A nanobody against a Vibrio DUF3892 domain protein

The surface covered by the nanobody centred on a helical stretch of the target, a DUF3892 domain-containing protein from Vibrio, and extended onto neighbouring strands and a loop. Methionine, valine and leucine side chains lay there alongside polar and charged ones. Every structure and outcome described here reflects a prediction model's view of the interface, and none was measured in a laboratory.

The target sequence, possibly a single domain of the protein, was: MKVATCVKKDEKGNITNIGFNNNKMTVTYGVAMLMTENGETNLEISETKDGKRYLRQKGDESLSNNLDNLPICS

The starting nanobody, of 118 residues, was: EVQLQESGGGLVQAGGSLRLSCAASGSISNIYIMGWYRQAPGKQREVVAVIENDGSLYYVDSVKGRFTISRDNAKNTVYLQMNSLKPEDTAVYYCNVLLDLDTGRTEWGKGTLVTVSS

Predicted starting complex, target first:
Amino acid sequence: MKVATCVKKDEKGNITNIGFNNNKMTVTYGVAMLMTENGETNLEISETKDGKRYLRQKGDESLSNNLDNLPICS
Amino acid sequence: EVQLQESGGGLVQAGGSLRLSCAASGSISNIYIMGWYRQAPGKQREVVAVIENDGSLYYVDSVKGRFTISRDNAKNTVYLQMNSLKPEDTAVYYCNVLLDLDTGRTEWGKGTLVTVSS
């Protein structure tokens, strides 16, 4: 089970990468989605009301962008 | 239906090379993500290399500089060129694809065995 511990963001604030296991494994957002679809991460796939799929941390239903709470990967 | 067929596995000496191929067939127009996983005996399956439809690449650190992933979108085929092979690369290699971002549908190949002897 890979545990998300940090993110990287572009200049617009969009998450571009996710780090796992205290930044020992950093992947692109797309790879993180593939890994999550395959049950490898502690993340989940959710949808906007328009049906767009996105990654979020499990167990925080009140925040649509709860990955933003993770520190920036160093 | 989408089906994945891997090829190119086999037995090779350390320092050698293999090229894996995975062809996707069926009712497909464009595959969002194509990639390779591997599973060594007694270990968890791990992602090895991924290529996204925009050309973005990912490699696990242990294969950087030795493995090259590429795709031919006209053939819906992904390749893994594996150079400077080591005994620790011994595993069953699986093709895995994310067909469509909106549905999250994935498909897996049956796997191809790569054995690297010392």

Residues are numbered sequentially along each chain, not by an antibody scheme. Each candidate was made from, and compared with, the best design up to that point, called the incumbent. All mutations were in the nanobody.

With Asp100Ser, predicted binding came out stronger than for the starting design. Neither side chain at this CDR3 position touched the target consistently. Elsewhere, the nanobody's Val47 and Tyr58 gained contact with target Met35, and its Glu52 with target Val31. Removing the charge may have let the nanobody settle differently, but any such effect was indirect. The mutation was carried forward.

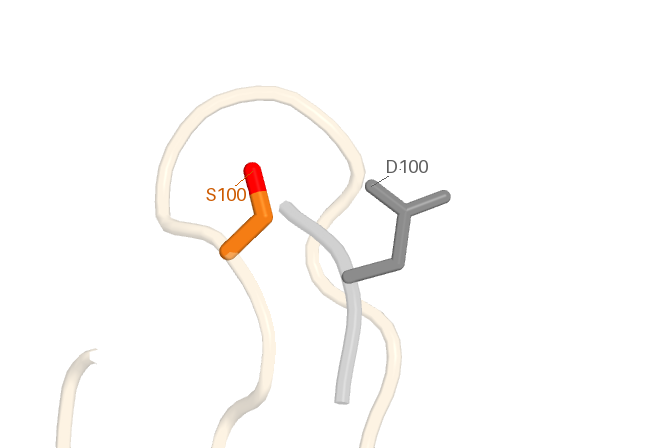
Asp100Ser, with the old side chain in gray and the new in orange; target residues, blue in these close-ups, are too distant to appear here. Only one of the repeated predictions is pictured each time, with dashes for its possible hydrogen bonds; the text goes by what most predictions agree on, which may be fewer bonds.

The Ser29Pro variant, modelled in complex with the target, seemed a weaker binder. This CDR1 position stayed clear of the target, yet the newly gained contacts of Glu52 with target Val31 and Tyr58 with target Met35 disappeared. Proline restricts the backbone and may have shifted the loop. The incumbent was retained.

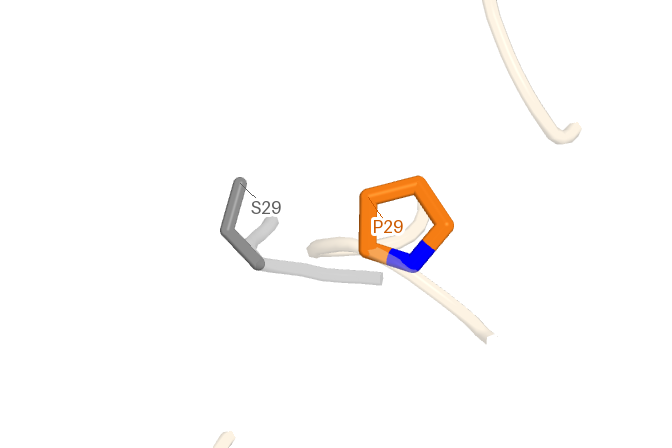
Ser29Pro, with no target residue near enough to be drawn.

Predicted engagement of the target by the Ile33Trp variant waned sharply. In CDR1, Ile33 had rested against Gly30 and Val31 of the target helix; with tryptophan, no reliable complex emerged. Glycine lets a partner come close to the helix backbone, and an indole ring was probably a poor match for so close a fit.

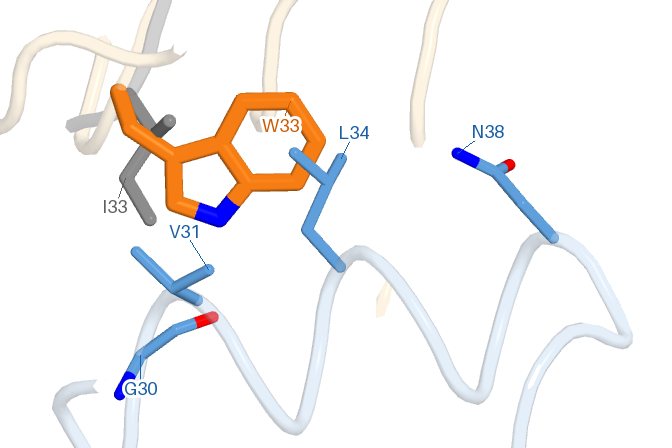
Ile33Trp laid onto the earlier design's pose, beside target Gly30, Val31, Leu34 and Asn38.

The modelled grip of the Leu57Ile variant tightened. Neither isomer at this CDR2 position made lasting contact with the target, so the contacts did not explain the gain. Ile57 joined Ser100 in the incumbent.

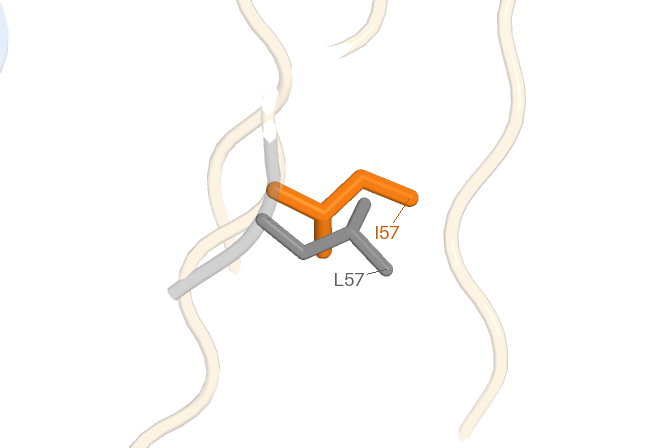
Leu57Ile, with no target residue within drawing range.

Set against the incumbent, Ser29Pro + Gly104Ser was predicted to bind better. Pro29 again stayed off the target. In CDR3, Gly104 had only grazed target Glu37 and Arg53, whereas serine hydrogen-bonded to both and lay against Met33. A hydroxyl can donate to a carboxylate and accept from an arginine, which suits this site. Leu98 lost contact with target Leu34, and Thr103 its backbone hydrogen bond to target Arg53. The serine was the likelier source of the gain, but it was never tested alone, and both mutations were carried forward.

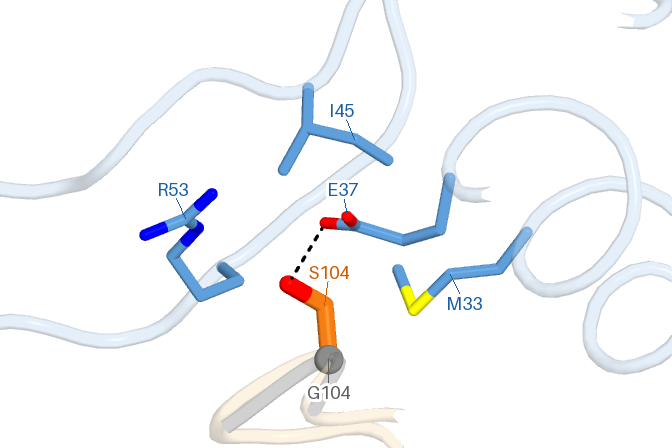
Gly104Ser among target Met33, Glu37, Ile45 and Arg53.

With Tyr58Gly, predicted binding came out much weaker. The CDR2 tyrosine had covered a hydrophobic patch of target Met25, Val27 and Met35. Glycine offered no side chain to cover it, which may be why the model could not place the nanobody with confidence.

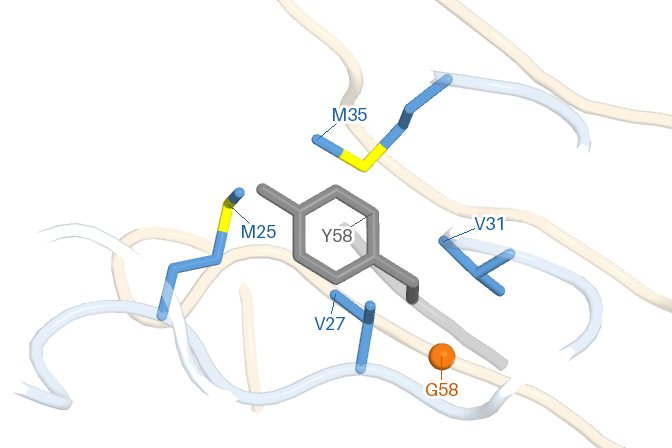
Tyr58Gly facing target Met25, Val27, Val31 and Met35.

In the model, the Ser104Asn variant seemed a far weaker binder. Serine's links to target Glu37 and Arg53 gave way to an uncertain binding mode. Asparagine can also donate and accept hydrogen bonds, so polarity alone was apparently insufficient, and size or geometry probably mattered.

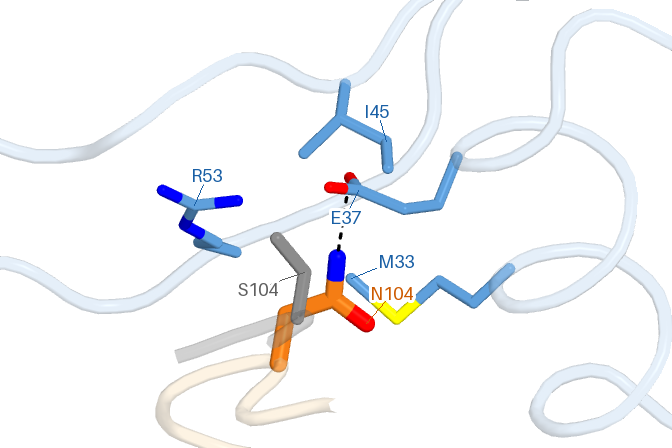
Ser104Asn near target Met33, Glu37, Ile45 and Arg53.

Engagement by the Tyr58Lys variant was predicted to fall steeply, and no dependable pose was found. Lysine has a long aliphatic stem, but it would bring a charge to the target's methionine and valine patch, where burying one is likely to be costly.

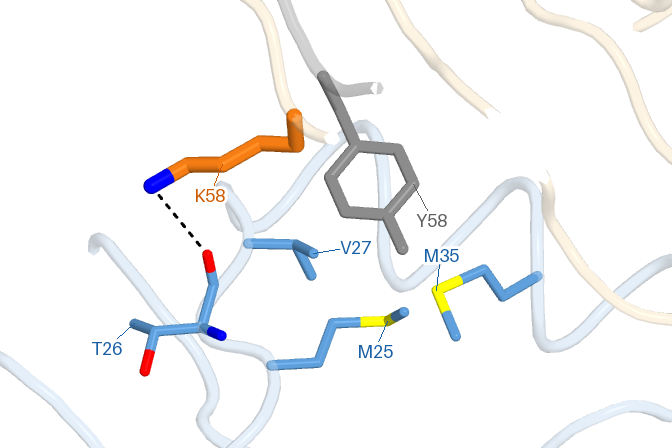
Tyr58Lys beside target Met25, Thr26, Val27 and Met35.

The computed grip of the Ile33Leu variant loosened greatly. Leucine kept contact with target Gly30 but exchanged Val31 for Leu34. Since the isomers match in size and hydrophobicity, the result suggested that this spot on the helix selected for shape, favouring isoleucine's branch close to the backbone.

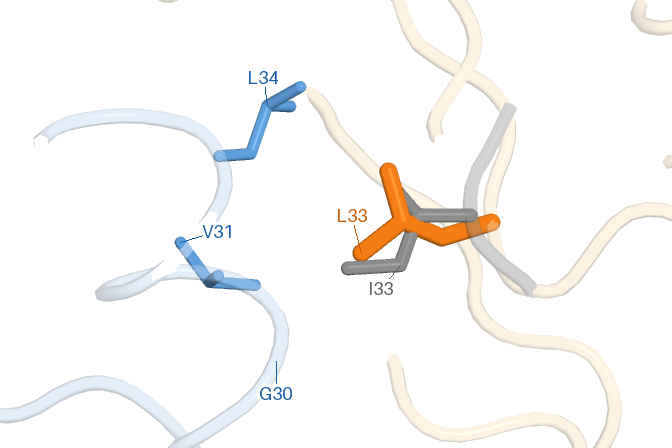
Ile33Leu against target Gly30, Val31 and Leu34.

Relative to the incumbent, Thr106Asn was predicted to be far worse. The new CDR3 residue still touched target Glu37 and added a hydrogen bond to target Asn38, while Leu101 reached target Tyr29. However, Ser104 lost its contact with target Met33 and all interaction with Glu37. The new hydrogen bond seemingly cost more in the neighbouring arrangement than it returned.

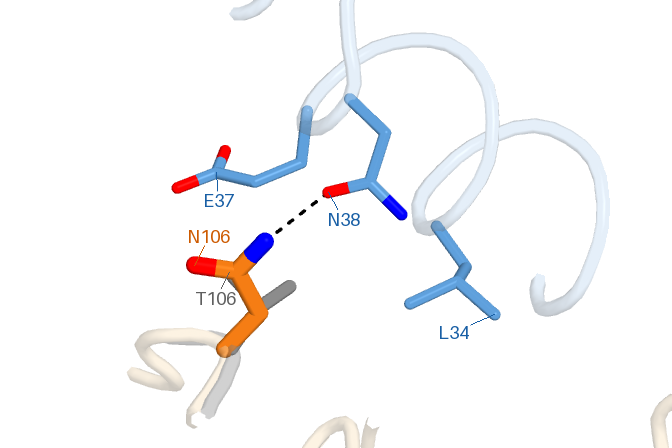
Thr106Asn near target Leu34, Glu37 and Asn38.

With Ser104Trp, modelled binding came out far weaker. Tryptophan spread over target Tyr29, Gly30 and Met33 and still hydrogen-bonded to Arg53, but it left Glu37. The framework contacts also rearranged: the nanobody's Tyr37 and Asn96 lost their hydrogen bonds to target Asn38, which bonded to its Arg45 instead, and Tyr37 traded packing against target Glu40 for a bond to the Leu34 backbone. The large ring appeared to have shifted the whole interface.

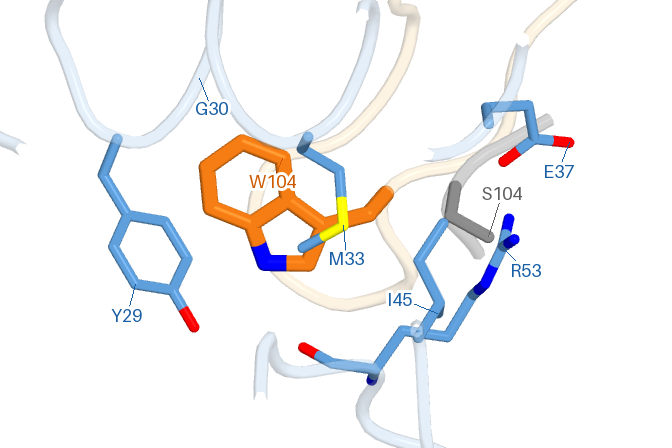
Ser104Trp amid target Tyr29, Gly30, Met33, Glu37, Ile45 and Arg53.

The Glu52Met + Tyr58Ile variant, modelled with the target, seemed a much weaker binder and had no well-defined pose. Glu52 in CDR2 had hydrogen-bonded to target Thr28 and touched Val31, and methionine is a poor substitute in such a bond. Isoleucine, meanwhile, may have fitted the hydrophobic patch less well than Tyr58. The two effects could not be separated.

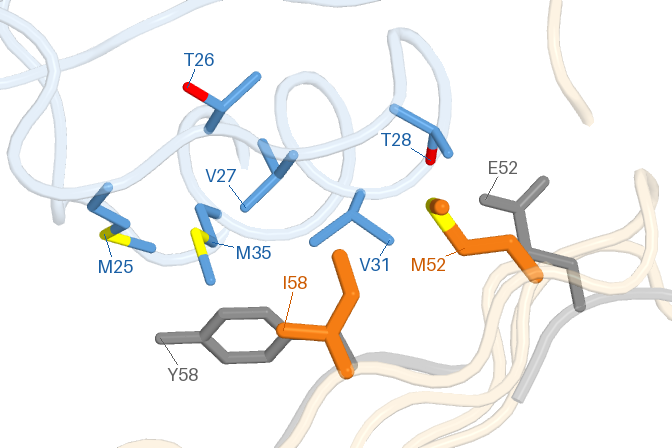
Glu52Met + Tyr58Ile laid onto the earlier design's pose, near target Met25, Val27, Thr28, Val31 and Met35.

Predicted engagement by the Tyr32Trp variant dropped markedly. The CDR1 tyrosine had only brushed target Gly30, whereas tryptophan pressed against it, and Leu98 regained target Leu34. Yet Asp102 lost contact with target Lys52, and Ser104 its hydrogen bond to target Glu37. Added bulk in CDR1 may therefore have disturbed CDR3.

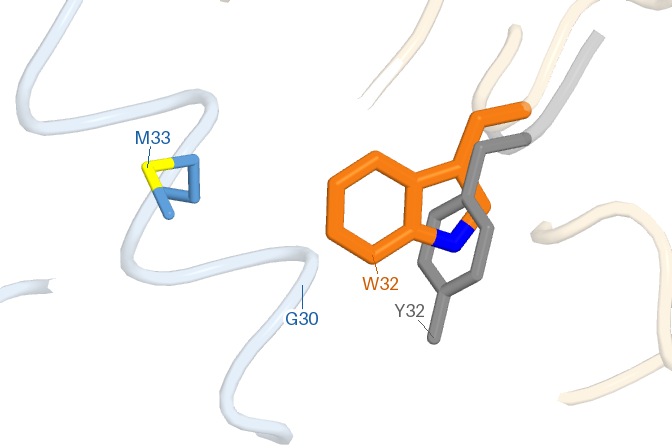
Tyr32Trp beside target Gly30 and Met33.

The predicted grip of the Tyr58Leu variant neither tightened nor loosened appreciably. Leucine kept target Met25 and Val27 but gave up Met35, while Ser104 gained contact with target Ile45. Taken with the glycine and lysine results, this implied that the patch needed suitable hydrophobic cover, though not necessarily a ring. Tyr58 stayed in the incumbent.

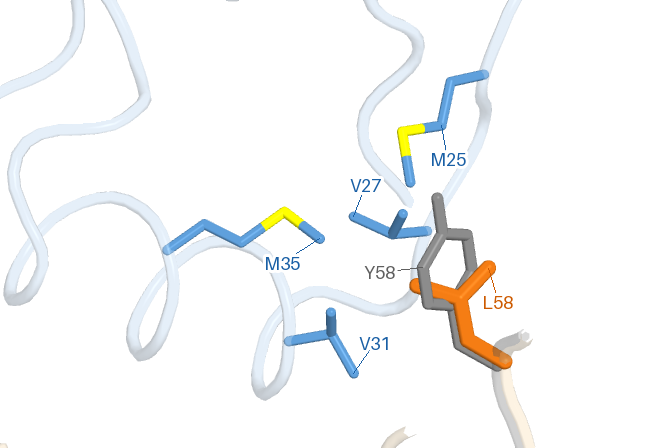
Tyr58Leu facing target Met25, Val27, Val31 and Met35.

Compared with the incumbent, Asn96Glu was predicted to fare far worse. Asn96, at the base of CDR3, had hydrogen-bonded to target Asn38, and with glutamate the model found no convincing complex. A longer, charged side chain probably suited this neutral amide partner poorly, particularly with the target's acidic Glu37 nearby.

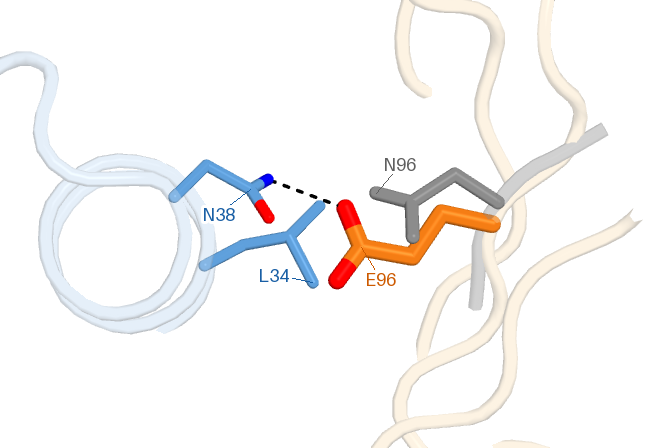
Asn96Glu near target Leu34 and Asn38.

With Asn96Lys, computed binding came out much weaker. Lysine left target Asn38, touched Leu34 and formed a salt bridge with Glu37, to which Thr106 also bonded. Despite further contacts with target Tyr29 and Ile45, the nanobody lost the hydrogen bonds from its Tyr37 to Asn38 and from Ser104 to Glu37, along with Leu98's contact with target Met33. With both charges disfavoured, position 96 seemed to need a short, neutral partner for Asn38.

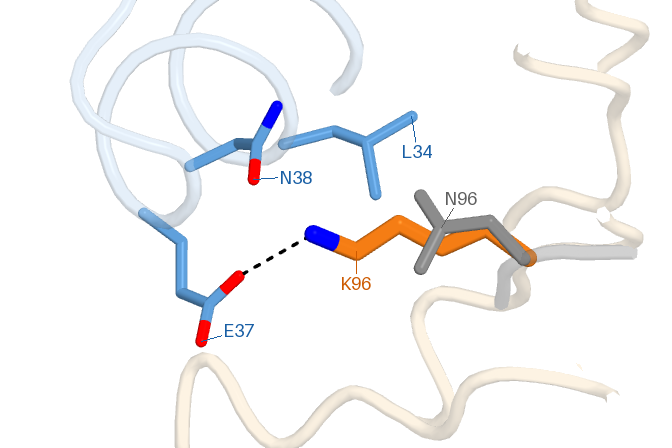
Asn96Lys among target Leu34, Glu37 and Asn38.

The modelled Ser104Thr + Thr106Ser variant seemed a far weaker binder. Thr104 kept target Met33 and the hydrogen bond to Arg53, but reached Ile45 in place of Glu37, while Ser106 scarcely met Glu37 or Asn38. Leu98 moved from target Met33 to Leu34, and Asp102 left target Lys52. Shifting a methyl group between the two positions thus largely released Glu37, a plausible cause that could not be assigned to either mutation alone.

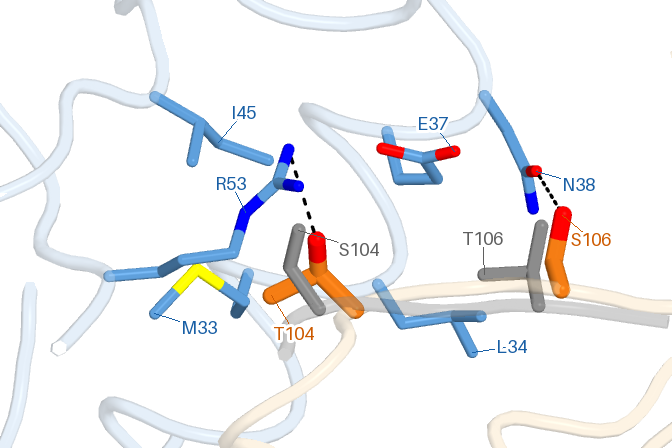
Ser104Thr + Thr106Ser near target Met33, Leu34, Glu37, Asn38, Ile45 and Arg53.

Predicted engagement by the Ile33Arg variant declined severely, leaving no trustworthy pose. A long, charged side chain had replaced the compact one resting on target Gly30 and Val31. As with tryptophan and leucine, a mismatch in shape was a likely factor, here compounded by charge.

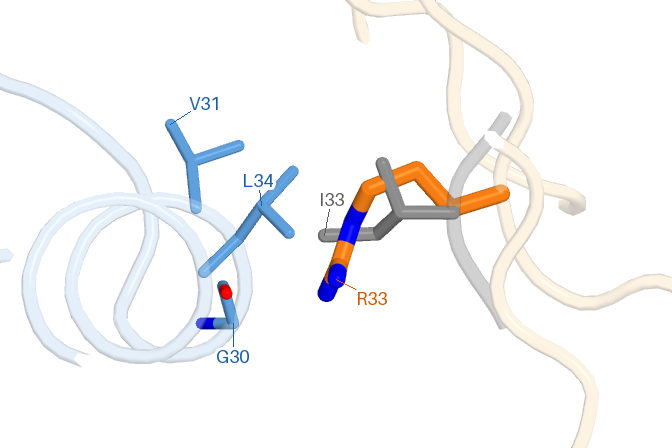
Ile33Arg beside target Gly30, Val31 and Leu34.

The grip of the Leu98Val variant was predicted to loosen greatly. Leu98 in CDR3 had lain against target Met33, and with valine the nanobody's placement became uncertain. The shorter side chain may have fallen short of the methionine or altered the shape of the loop.

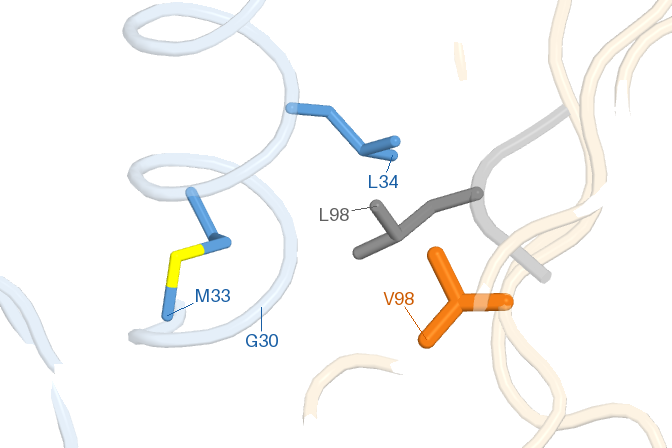
Leu98Val near target Gly30, Met33 and Leu34.

The best design overall was therefore Ser29Pro + Leu57Ile + Asp100Ser + Gly104Ser. Its interface was modelled with confidence, and it was predicted to bind far better than the starting nanobody. Of the four mutated residues, only Ser104 lay against the target.

Its sequence was: EVQLQESGGGLVQAGGSLRLSCAASGSIPNIYIMGWYRQAPGKQREVVAVIENDGSIYYVDSVKGRFTISRDNAKNTVYLQMNSLKPEDTAVYYCNVLLSLDTSRTEWGKGTLVTVSS

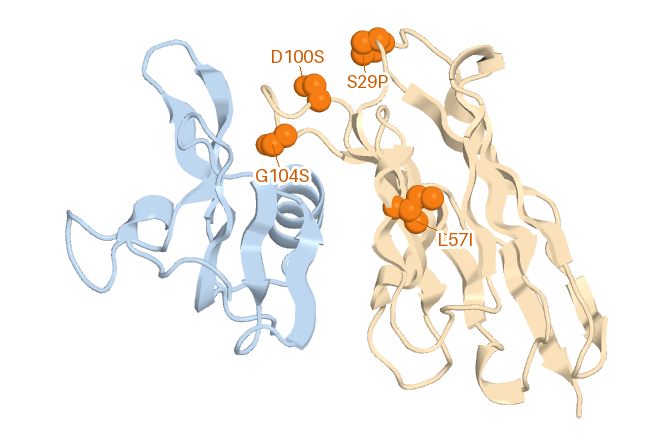
The final complex, with the target in pale blue, the nanobody in pale orange and the side chains that differ from the start as orange spheres.

Taken together, the predictions favoured closely fitted hydrophobic side chains over the nonpolar part of this target. These were isoleucine at nanobody position 33 against Gly30 and Val31, leucine at 98 against Met33, and tyrosine or leucine at 58 over Met25 and Val27. The nanobody's Val47 and Val50, which were not varied, extended this cover to target Met35, Val31 and Leu34.

At the polar end of the helix, the predictions favoured small, neutral side chains: serine at 104 between target Glu37 and Arg53, threonine at 106 against Glu37, and asparagine at 96 bonded to Asn38. The nanobody's Tyr37 and Trp108 also held target Asn38, while its Glu52 bonded to target Thr28 and its Asp102 paired backbone to backbone with target Arg53, although none of these was tested alone. The predictions argued against charge at 33, 58 or 96, extra bulk at 32, 33 or 104, and a shortened side chain at 98 or none at 58. They also disfavoured new contacts gained at the expense of the hydrogen bonds around target Glu37 and Asn38.